Nanobody substitutions against a Bacteroidota toxin

The target was a toxin from Bacteroidota, possibly a single domain of it: MAKIRLSRKAIADLDGIWDYTVETWSEDQAVVYYRQIHTSILGLNRLPAFLEKKYEIIKPGLMGHKVGHHIIFYRKHRDGSIWVVRILHERMDYQRHLKATYGP

The starting nanobody, numbered sequentially along the chain like the target: QVQLVESGGGLVQAGGSLRLSCAASGLTSSINGMGWFRQAPGKEREFVAAIILFDLPVYADSVKGRFTISRDNSKNTQYLQMNSLKPEDTAVYYCAASRSFVSITAEKFDYWGQGTQVTVSS

The two are predicted to dock like this:
């Protein structure tokens, strides 16, 4: 059905979250949290509008969806596919981190 | 105790296809990721493909659109379908397993197979 792709930076974001969660809490807690992230990513193309936040000021077409303490930043393509751009902690400076992402 | 055994390598002409298999045994509950790497002579081992976050495939840019990773959990086997092969794809291909759900760097993989040779002639 809809294709889901993660950018290299989004994969690195997830790797850092894994390292932090395992180091700070436990592998069991990291697995639970990653199940939540996975479920959220799989559902991005079917989100009700009130759960989608538009970040147009940062980049036209950029969307965000909160899961736990992080925001999944993504774009939708016309064919229904989803491109996950970044997964950033909710307290981070989104504008700075996302502008670095949109380079070539 | 964890063992990964690759198969399906061989010689193929450019434009051809091969399917690699990785049979896993002795997997523990702490093994959360599996993927493919390759190493050409004189080069560093490089990432090819992995399934991360339980079921999401990711690919190196050099193989996107040509390679497809999949798995059969009932057989503890992972597959790499390689289409439109180029001479640049010539390498030893390694199956690898990790405790992380999201790693695509070789340093994060704890278990490795012996490798299977793929040779693509021009």
């Amino acid at each position: 059905m809809a294709k889901i792709r993660l950018s290299r930076k989004a994969i690195a974001d997830l790797d850092g979250i894994w390292d932090y969660t395992v180091e700070t809490w436990s592998e069991d807690q990291a697995v639970v949290y990653y199940r939540q992230i996975h479920t959220s990513i799989l559902g991005l193309n079917r989100l009700p509008a009130f759960l989608e936040k538009k970040y147009e000021i940062i980049k036209p077409g950029l969307m965000g969806h909160k899961v736990g303490h992080h925001i999944i930043f993504y774009r939708k393509h016309r064919d229904g596919s989803i491109w996950v751009v970044r997964i950033l902690h909710e307290r981070m400076d989104y504008q700075r981190h996302l502008k670095a992402t949109y380079g070539p | 105790q964890v063992q990964l055994v690759e198969s399906g390598g061989g010689l193929v002409q450019a434009g051809g296809s091969l399917r690699l298999s990785c049979a896993a045994s002795g997997l523990t509950s702490s093994i959360n990721g599996m993927g493919w790497f390759r190493q050409a002579p004189g080069k560093e081992r490089e990432f090819v493909a992995a399934i991360i976050l339980f079921d999401l495939p990711v690919y190196a840019d050099s193989v996107k659109g040509r390679f497809t990773i999949s798995r059969d959990n009932s057989k503890n086997t992972q597959y790499l379908q390689m289409n439109s092969l180029k001479p640049e794809d010539t390498a030893v291909y390694y199956c690898a397993a990790s405790r992380s759900f999201v790693s695509i760097t070789a340093e994060k993989f704890d278990y490795w197979g012996q490798g299977t040779q793929v040779t693509v002639s021009s």

All structures and binding effects described here came from computation rather than experiment.

Trial 1. F54V with F101I was predicted to weaken binding to the target. In the starting nanobody, F54 in CDR2 lay against the target's Y34, R35 and H38, and F101 in CDR3 against its W18, V31 and Y34, so both loops put a ring beside the same tyrosine. The variant could not be placed reliably. Short, branched side chains probably covered this broad helical surface less well, although the cost could not be divided between them. The starting design remained the parent, the best design so far and the base for the next trial.

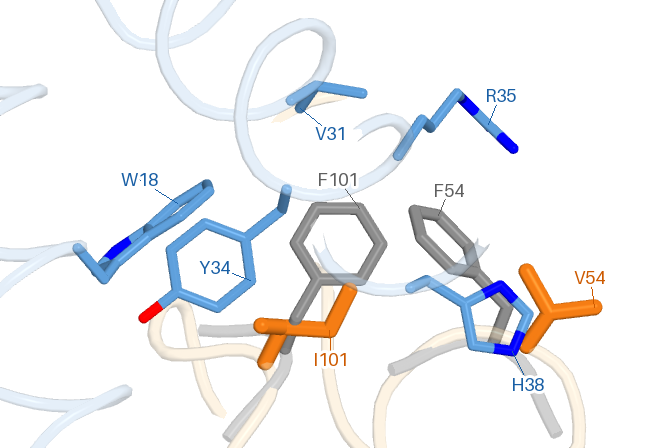
F54V and F101I beside target W18, V31, Y34, R35 and H38, with old side chains in gray, new ones in orange and target residues in blue. Throughout, dashed lines are the polar contacts of just the one model drawn; only those that persist from model to model count as bonds in the text.

Trial 2. F54S and S103K made the nanobody bind worse in the prediction, and the parent was kept. S103 in CDR3 had only grazed the target's D15. A lysine there might in principle pair with that acid, but no dependable pose emerged to show it. Replacing F54 with a small polar residue gave up the ring that covered target Y34, R35 and H38, which seemed the likelier cause.

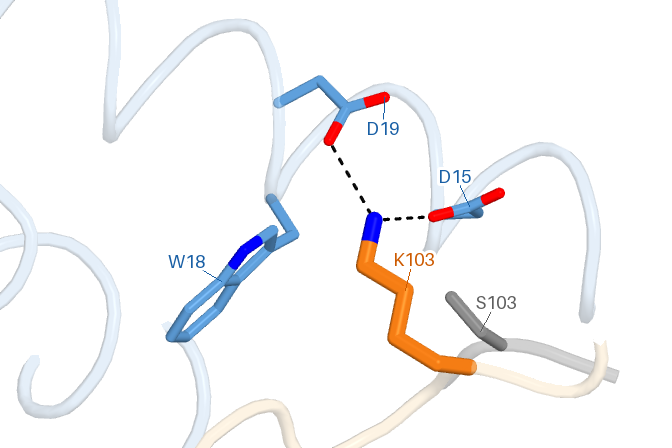
S103K with target D15, W18 and D19.

Trial 3. With L53I and D55N applied, predicted binding was reduced, and neither was retained. In CDR2, L53 had rested on the target's L14 and Y34 while its backbone hydrogen-bonded to target H38. D55 had both touched that histidine and hydrogen-bonded to it. The variant's position on the target was uncertain. Isoleucine branches closer to the backbone than leucine, and asparagine lacks aspartate's charge, so either could have disturbed the fit around the histidine.

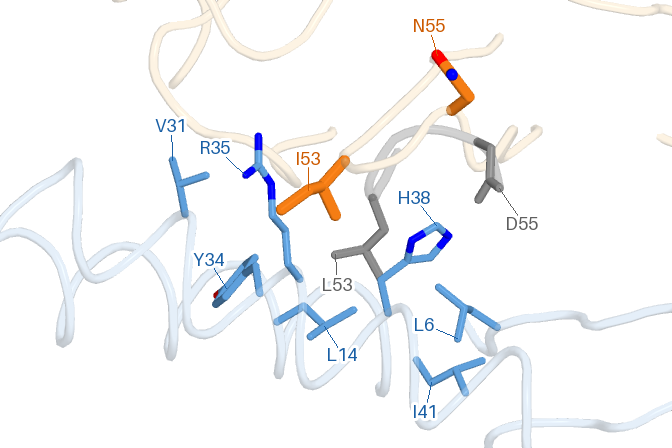
L53I and D55N among target L6, L14, V31, Y34, R35, H38 and I41.

Trial 4. The pairing of S30K and L53E tended to worsen modelled binding, so the parent stood. S30 in CDR1 had no consistent contact to lose, whereas L53 sat against the target's L14 and Y34. A carboxylate is costly to bury on such a hydrophobic surface, which made L53E the more plausible culprit. The model settled on no clear arrangement in which to check this.

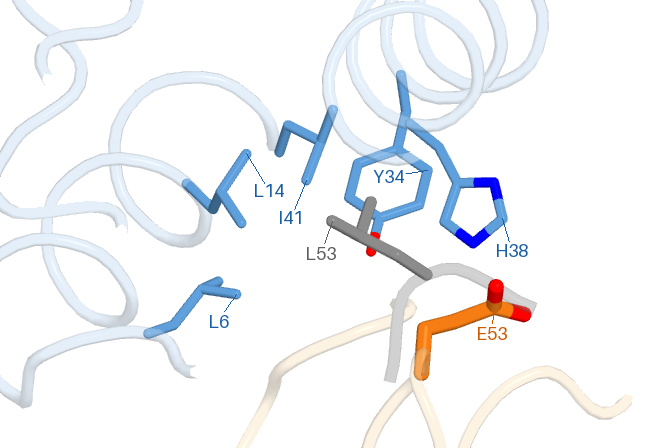
L53E with target L6, L14, Y34, H38 and I41.

Trial 5. Relative to the parent, I52A with L56T greatly weakened the predicted association, and both were dropped. I52 had leaned on the target's I11, while L56, also in CDR2, only brushed target L6. Both substitutions removed hydrophobic bulk, and the variant had no trustworthy pose. The lost cover over target I11, or lost support for the loop itself, may have been responsible.

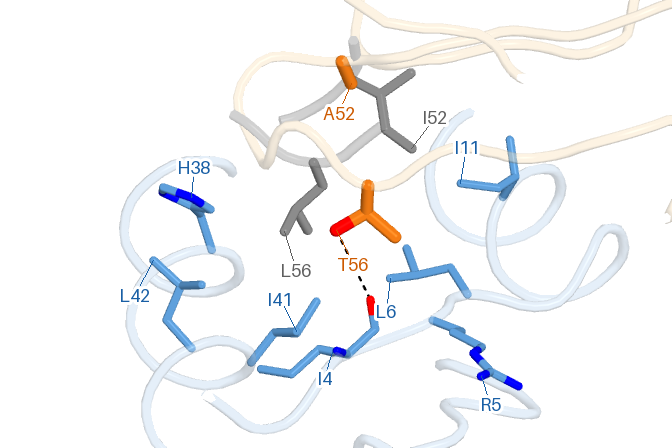
I52A and L56T near target I4, R5, L6, I11, H38, I41 and L42.

Trial 6. L53Y with D55N was predicted to weaken binding severely, leaving the parent in place. The contacts at stake were again those of L53 with target L14, Y34 and H38, and of D55 with the same histidine, and again the complex was poorly defined. Because D55N was shared with trial 3, the larger setback suggested that tyrosine suited position 53 even less than isoleucine, perhaps because its ring needed more room than the site offered.

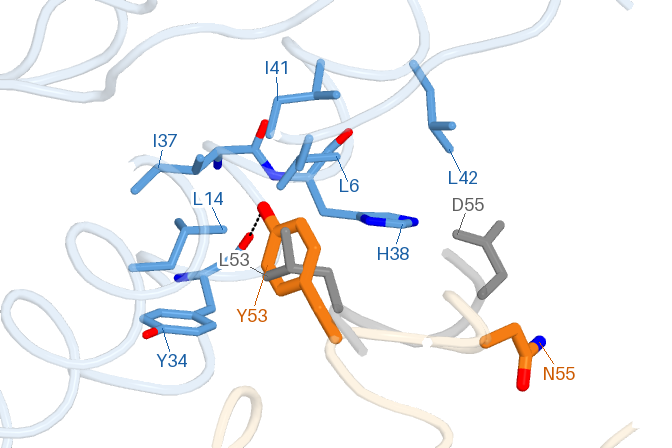
L53Y and D55N among target L6, L14, Y34, I37, H38, I41 and L42.

Trial 7. S30R and K108R made the nanobody a better predicted binder, and this variant became the parent. Like the lysine before it, R108 in CDR3 formed salt bridges with the target's D15 and D19. R30 found no steady partner, and the backbone hydrogen bond from L53 to target H38 disappeared. Arginine's broad guanidinium group may have suited the neighbouring acids better, but the contacts did not explain the gain or show which substitution produced it.

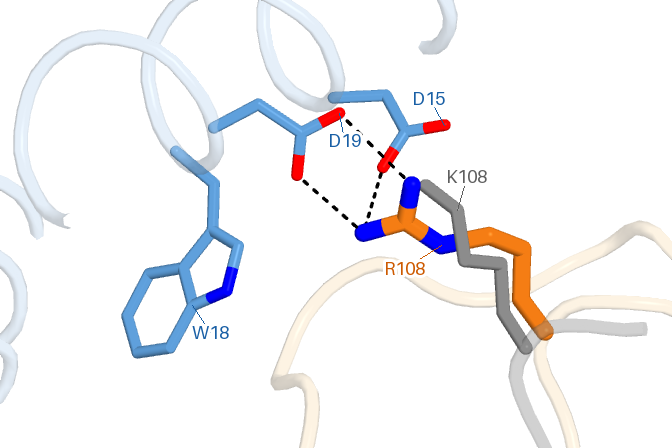
K108R with target D15, W18 and D19.

Trial 8. With L56F applied, predicted binding was essentially maintained, and the leucine stayed. L56 had made only glancing contact with the target's L6, H38 and L42. The phenylalanine settled against all of these and also reached target I4 and I41, spanning a strand and a helix. There was evidently room for a ring in the model, but the wider contact brought no clear benefit.

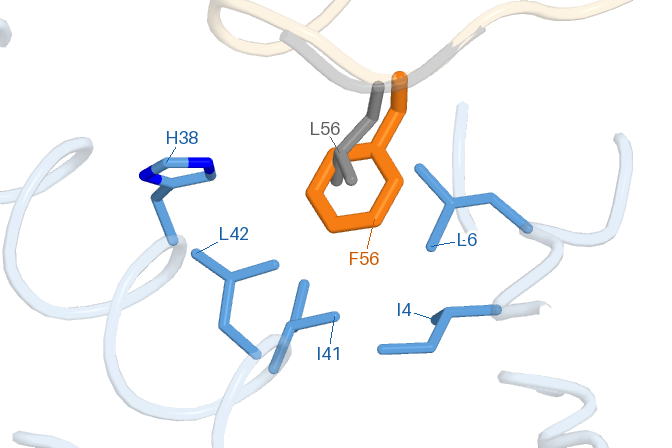
L56F with target I4, L6, H38, I41 and L42.

Trial 9. The single substitution S100R improved modelled binding markedly and was carried forward. In the parent, S100 in CDR3 had scarcely reached the target's W18. The arginine formed salt bridges with target D15 and D19, which lie a turn apart on one helix, while R108 gave up its bridge to D19. The likely explanation was that a long, positive side chain could reach an acidic patch that serine had left unused, outweighing what R108 lost.

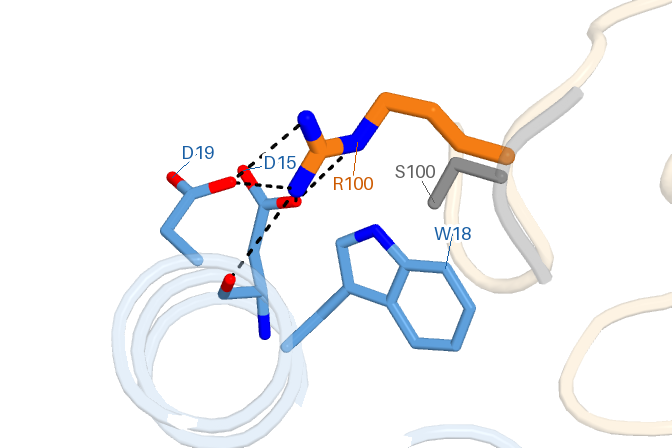
S100R with target D15, W18 and D19.

Trial 10. Compared with the new parent, F101Y with I104S sharply weakened the predicted association and was discarded. F101 had been seated among the target's W18, V31 and Y34, and I104 against its R8 and I11. No convincing pose was found for the variant. One substitution added a hydroxyl in largely nonpolar surroundings and the other stripped hydrophobic cover from target I11, so either could have accounted for the loss.

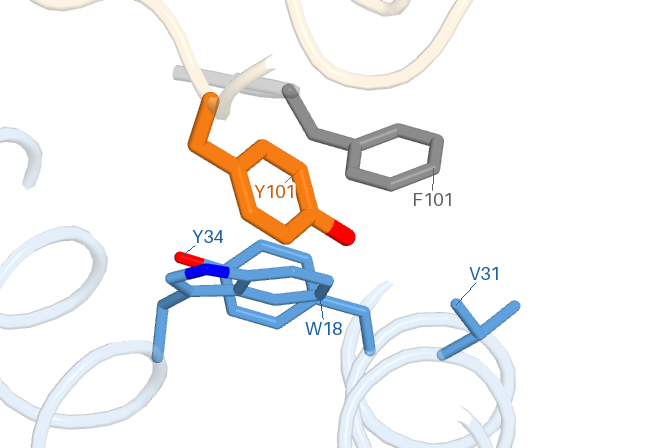
F101Y, overlaid on the parent's pose, with target W18, V31 and Y34.

Trial 11. R100Y with V102E was predicted to weaken binding substantially, and the parent was retained. Tyrosine could not reproduce the salt bridges from R100 to the target's D15 and D19. Glutamate brought a negative charge to where V102 had met target I11, L14 and Y34, close to those same acids. The variant could not be positioned with confidence, but both lost attraction and a badly placed charge were plausible causes.

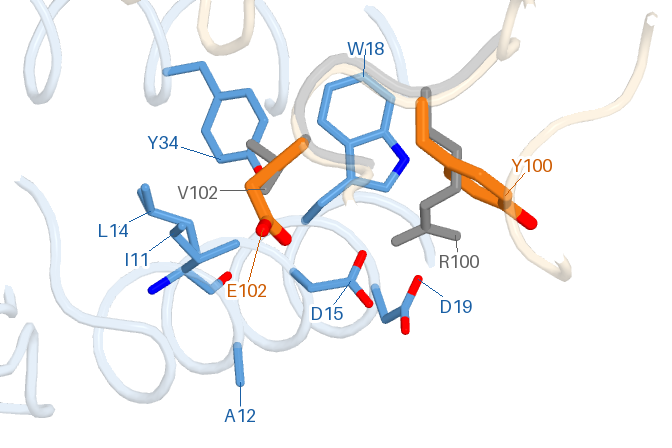
R100Y and V102E, overlaid on the parent's pose, with target I11, A12, L14, D15, W18, D19 and Y34.

Trial 12. D55T and V102L made the nanobody bind worse in the model and were not kept. T55 preserved the hydrogen bond to the target's H38 but lost the close packing that aspartate had there. L102 still met target L14 and Y34 but touched D15 in place of I11, and the binder's L56 shifted from target H38 to L6. A looser fit at the histidine or excess bulk at position 102 could each have mattered.

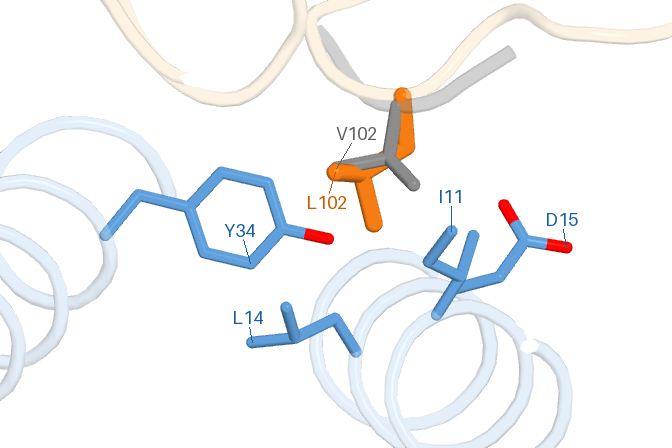
V102L with target I11, L14, D15 and Y34.

Trial 13. With G33L and P57T applied, predicted binding was enhanced, and the variant became the parent. Neither position 33 in CDR1 nor position 57 in CDR2 contacted the target consistently, before or after. Elsewhere, R99 gained a salt bridge to target E27, R100 came to lie against target W18, L56 moved from target H38 to L6, and V102 lost touch with target Y34. Replacing a glycine and a proline changes which backbone shapes are accessible, so the benefit probably came through loop positioning. Neither substitution was tested alone.

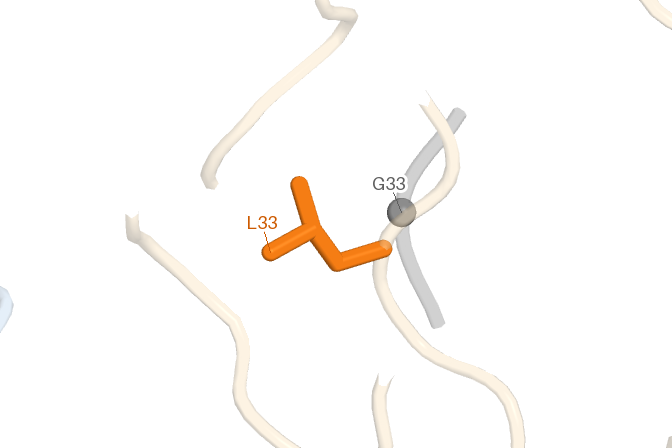
G33L, with no target residue near enough to be drawn.

Trial 14. V102A, taken alone, tended to leave modelled binding where it was, and the valine was retained. V102 had touched the target's I11 and L14, whereas alanine reached only L14. The valine's contact with target I11 therefore seemed to contribute little, perhaps because the binder's V58 and I104 also covered that residue.

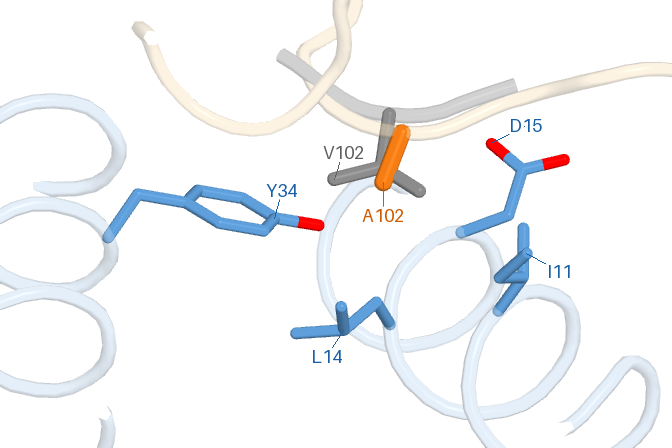
V102A with target I11, L14, D15 and Y34.

Trial 15. Against the same parent, L56I with V102A did not appreciably alter the predicted association, and neither was adopted. I56 rested on the target's L6 as leucine had, and A102 again kept target L14 while losing I11. R108 also lost the salt bridge to target D19 that it had in this parent. With trial 8, this suggested that position 56 accepted large hydrophobic side chains of several shapes.

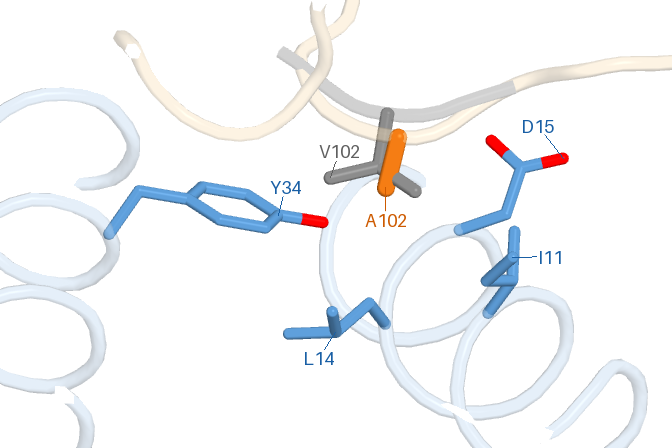
V102A, from the variant also carrying L56I, with target I11, L14, D15 and Y34.

Trial 16. F54G with R108K was predicted to weaken binding greatly, so the parent stayed. Glycine lost all steady contact where F54 had covered the target's Y34, R35 and H38, whereas K108 kept the salt bridges to target D15 and D19. L53 regained its backbone hydrogen bond to target H38 and D55 reached target L42, but L56 left target L6 and R100 lost a hydrogen bond to the backbone of target D15. The missing ring was the likeliest cause, consistent with trials 1 and 2, although a contribution from lysine could not be excluded.

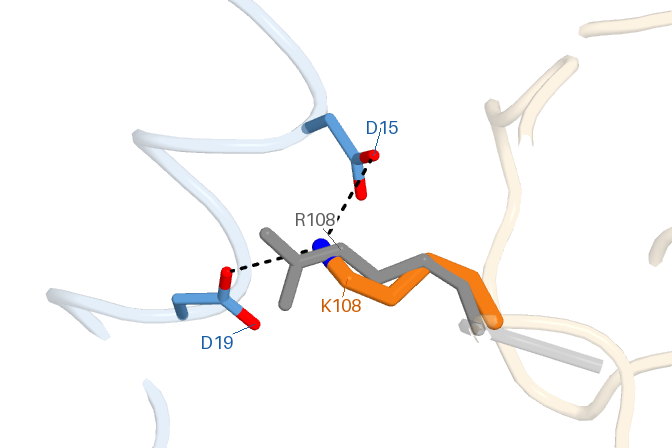
R108K with target D15 and D19.

Trial 17. Y59S left the nanobody binding about as well in the prediction and was not carried forward. Y59 in CDR2 had only skimmed the target's R8, and the serine variant made a backbone hydrogen bond to that residue. The ring appeared dispensable, and the new bond either added little or offset its removal.

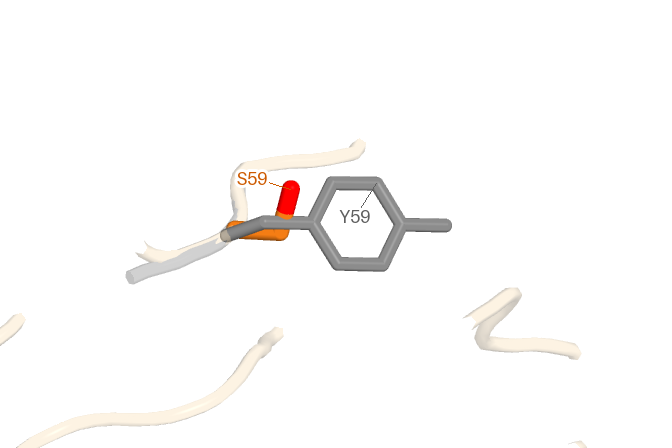
Y59S, with no target residue within drawing range.

Trial 18. With A106L applied, predicted binding was roughly maintained, and the parent was unchanged. Neither alanine nor leucine at this CDR3 position made lasting contact with the target, so the added hydrophobic surface presumably had nothing to act on.

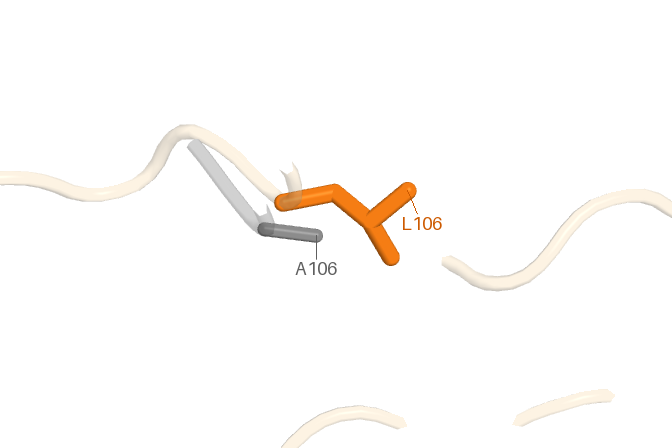
A106L, with no target residue close enough to show.

Trial 19. The combination of R30S and F101M had little effect on modelled binding and was not adopted. R30 had been in marginal contact with the target's E27, and serine had no steady partner. M101 covered target W18, V31 and Y34 just as phenylalanine had, while F54 gained contact with target V31 and V102 with target Y34. Unless the substitutions offset each other, R30 was dispensable and a flexible hydrophobic chain could stand in for the ring at position 101.

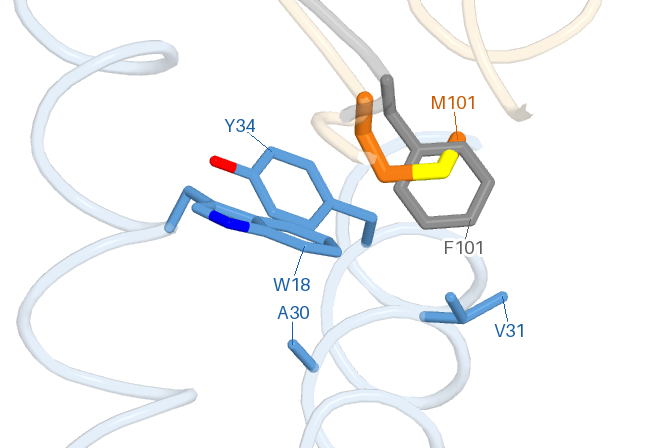
F101M with target W18, A30, V31 and Y34.

The best design overall came from trial 13 and carried S30R, G33L, P57T, S100R and K108R. It had a confidently modelled interface and was predicted to bind far better than the starting nanobody.

Its sequence was: QVQLVESGGGLVQAGGSLRLSCAASGLTSRINLMGWFRQAPGKEREFVAAIILFDLTVYADSVKGRFTISRDNSKNTQYLQMNSLKPEDTAVYYCAASRRFVSITAERFDYWGQGTQVTVSS

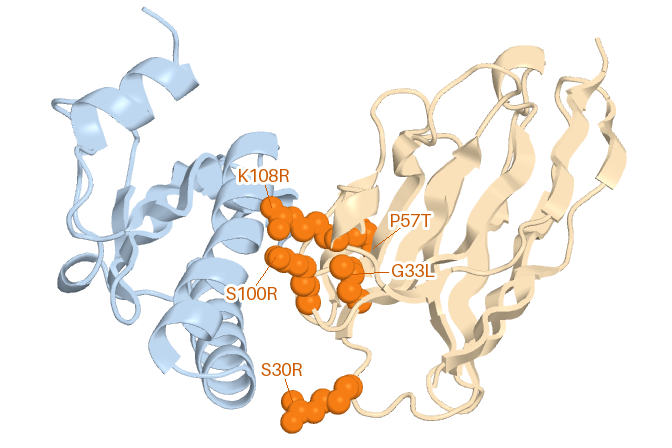
The whole final complex, with the target in pale blue, the binder in pale orange and the side chains that differ from the start as orange spheres.

The predictions favored a binder that combined positive charge at the target's acidic patch with hydrophobic cover on the adjoining helical surface. The clearest single gain was arginine at position 100, which in the final model paired with target D15 and D19 and lay against W18. R108 shared those acids, S103 hydrogen-bonded to target D15, and R99 paired with target E27. For the surface around target W18, V31, Y34 and H38, the models favored leucine at 53, phenylalanine at 54 and phenylalanine or methionine at 101, with aspartate at 55 hydrogen-bonding to the histidine. V58 and I104 covered target I11. Position 102 was best kept small and nonpolar, as valine or alanine, and position 56 took leucine, isoleucine or phenylalanine. L33 and T57 were worth keeping together despite making no steady contact.

The predictions argued against shrinking F54, replacing L53 or D55, putting acids at 53 or 102, removing the charge at 100, trimming I52 or I104, and adding a hydroxyl to F101. All of those warnings came from paired substitutions, so each was less certain than the case for R100. Extra hydrophobic bulk at 56 or 106 and a new backbone hydrogen bond at 59 brought no predicted gain.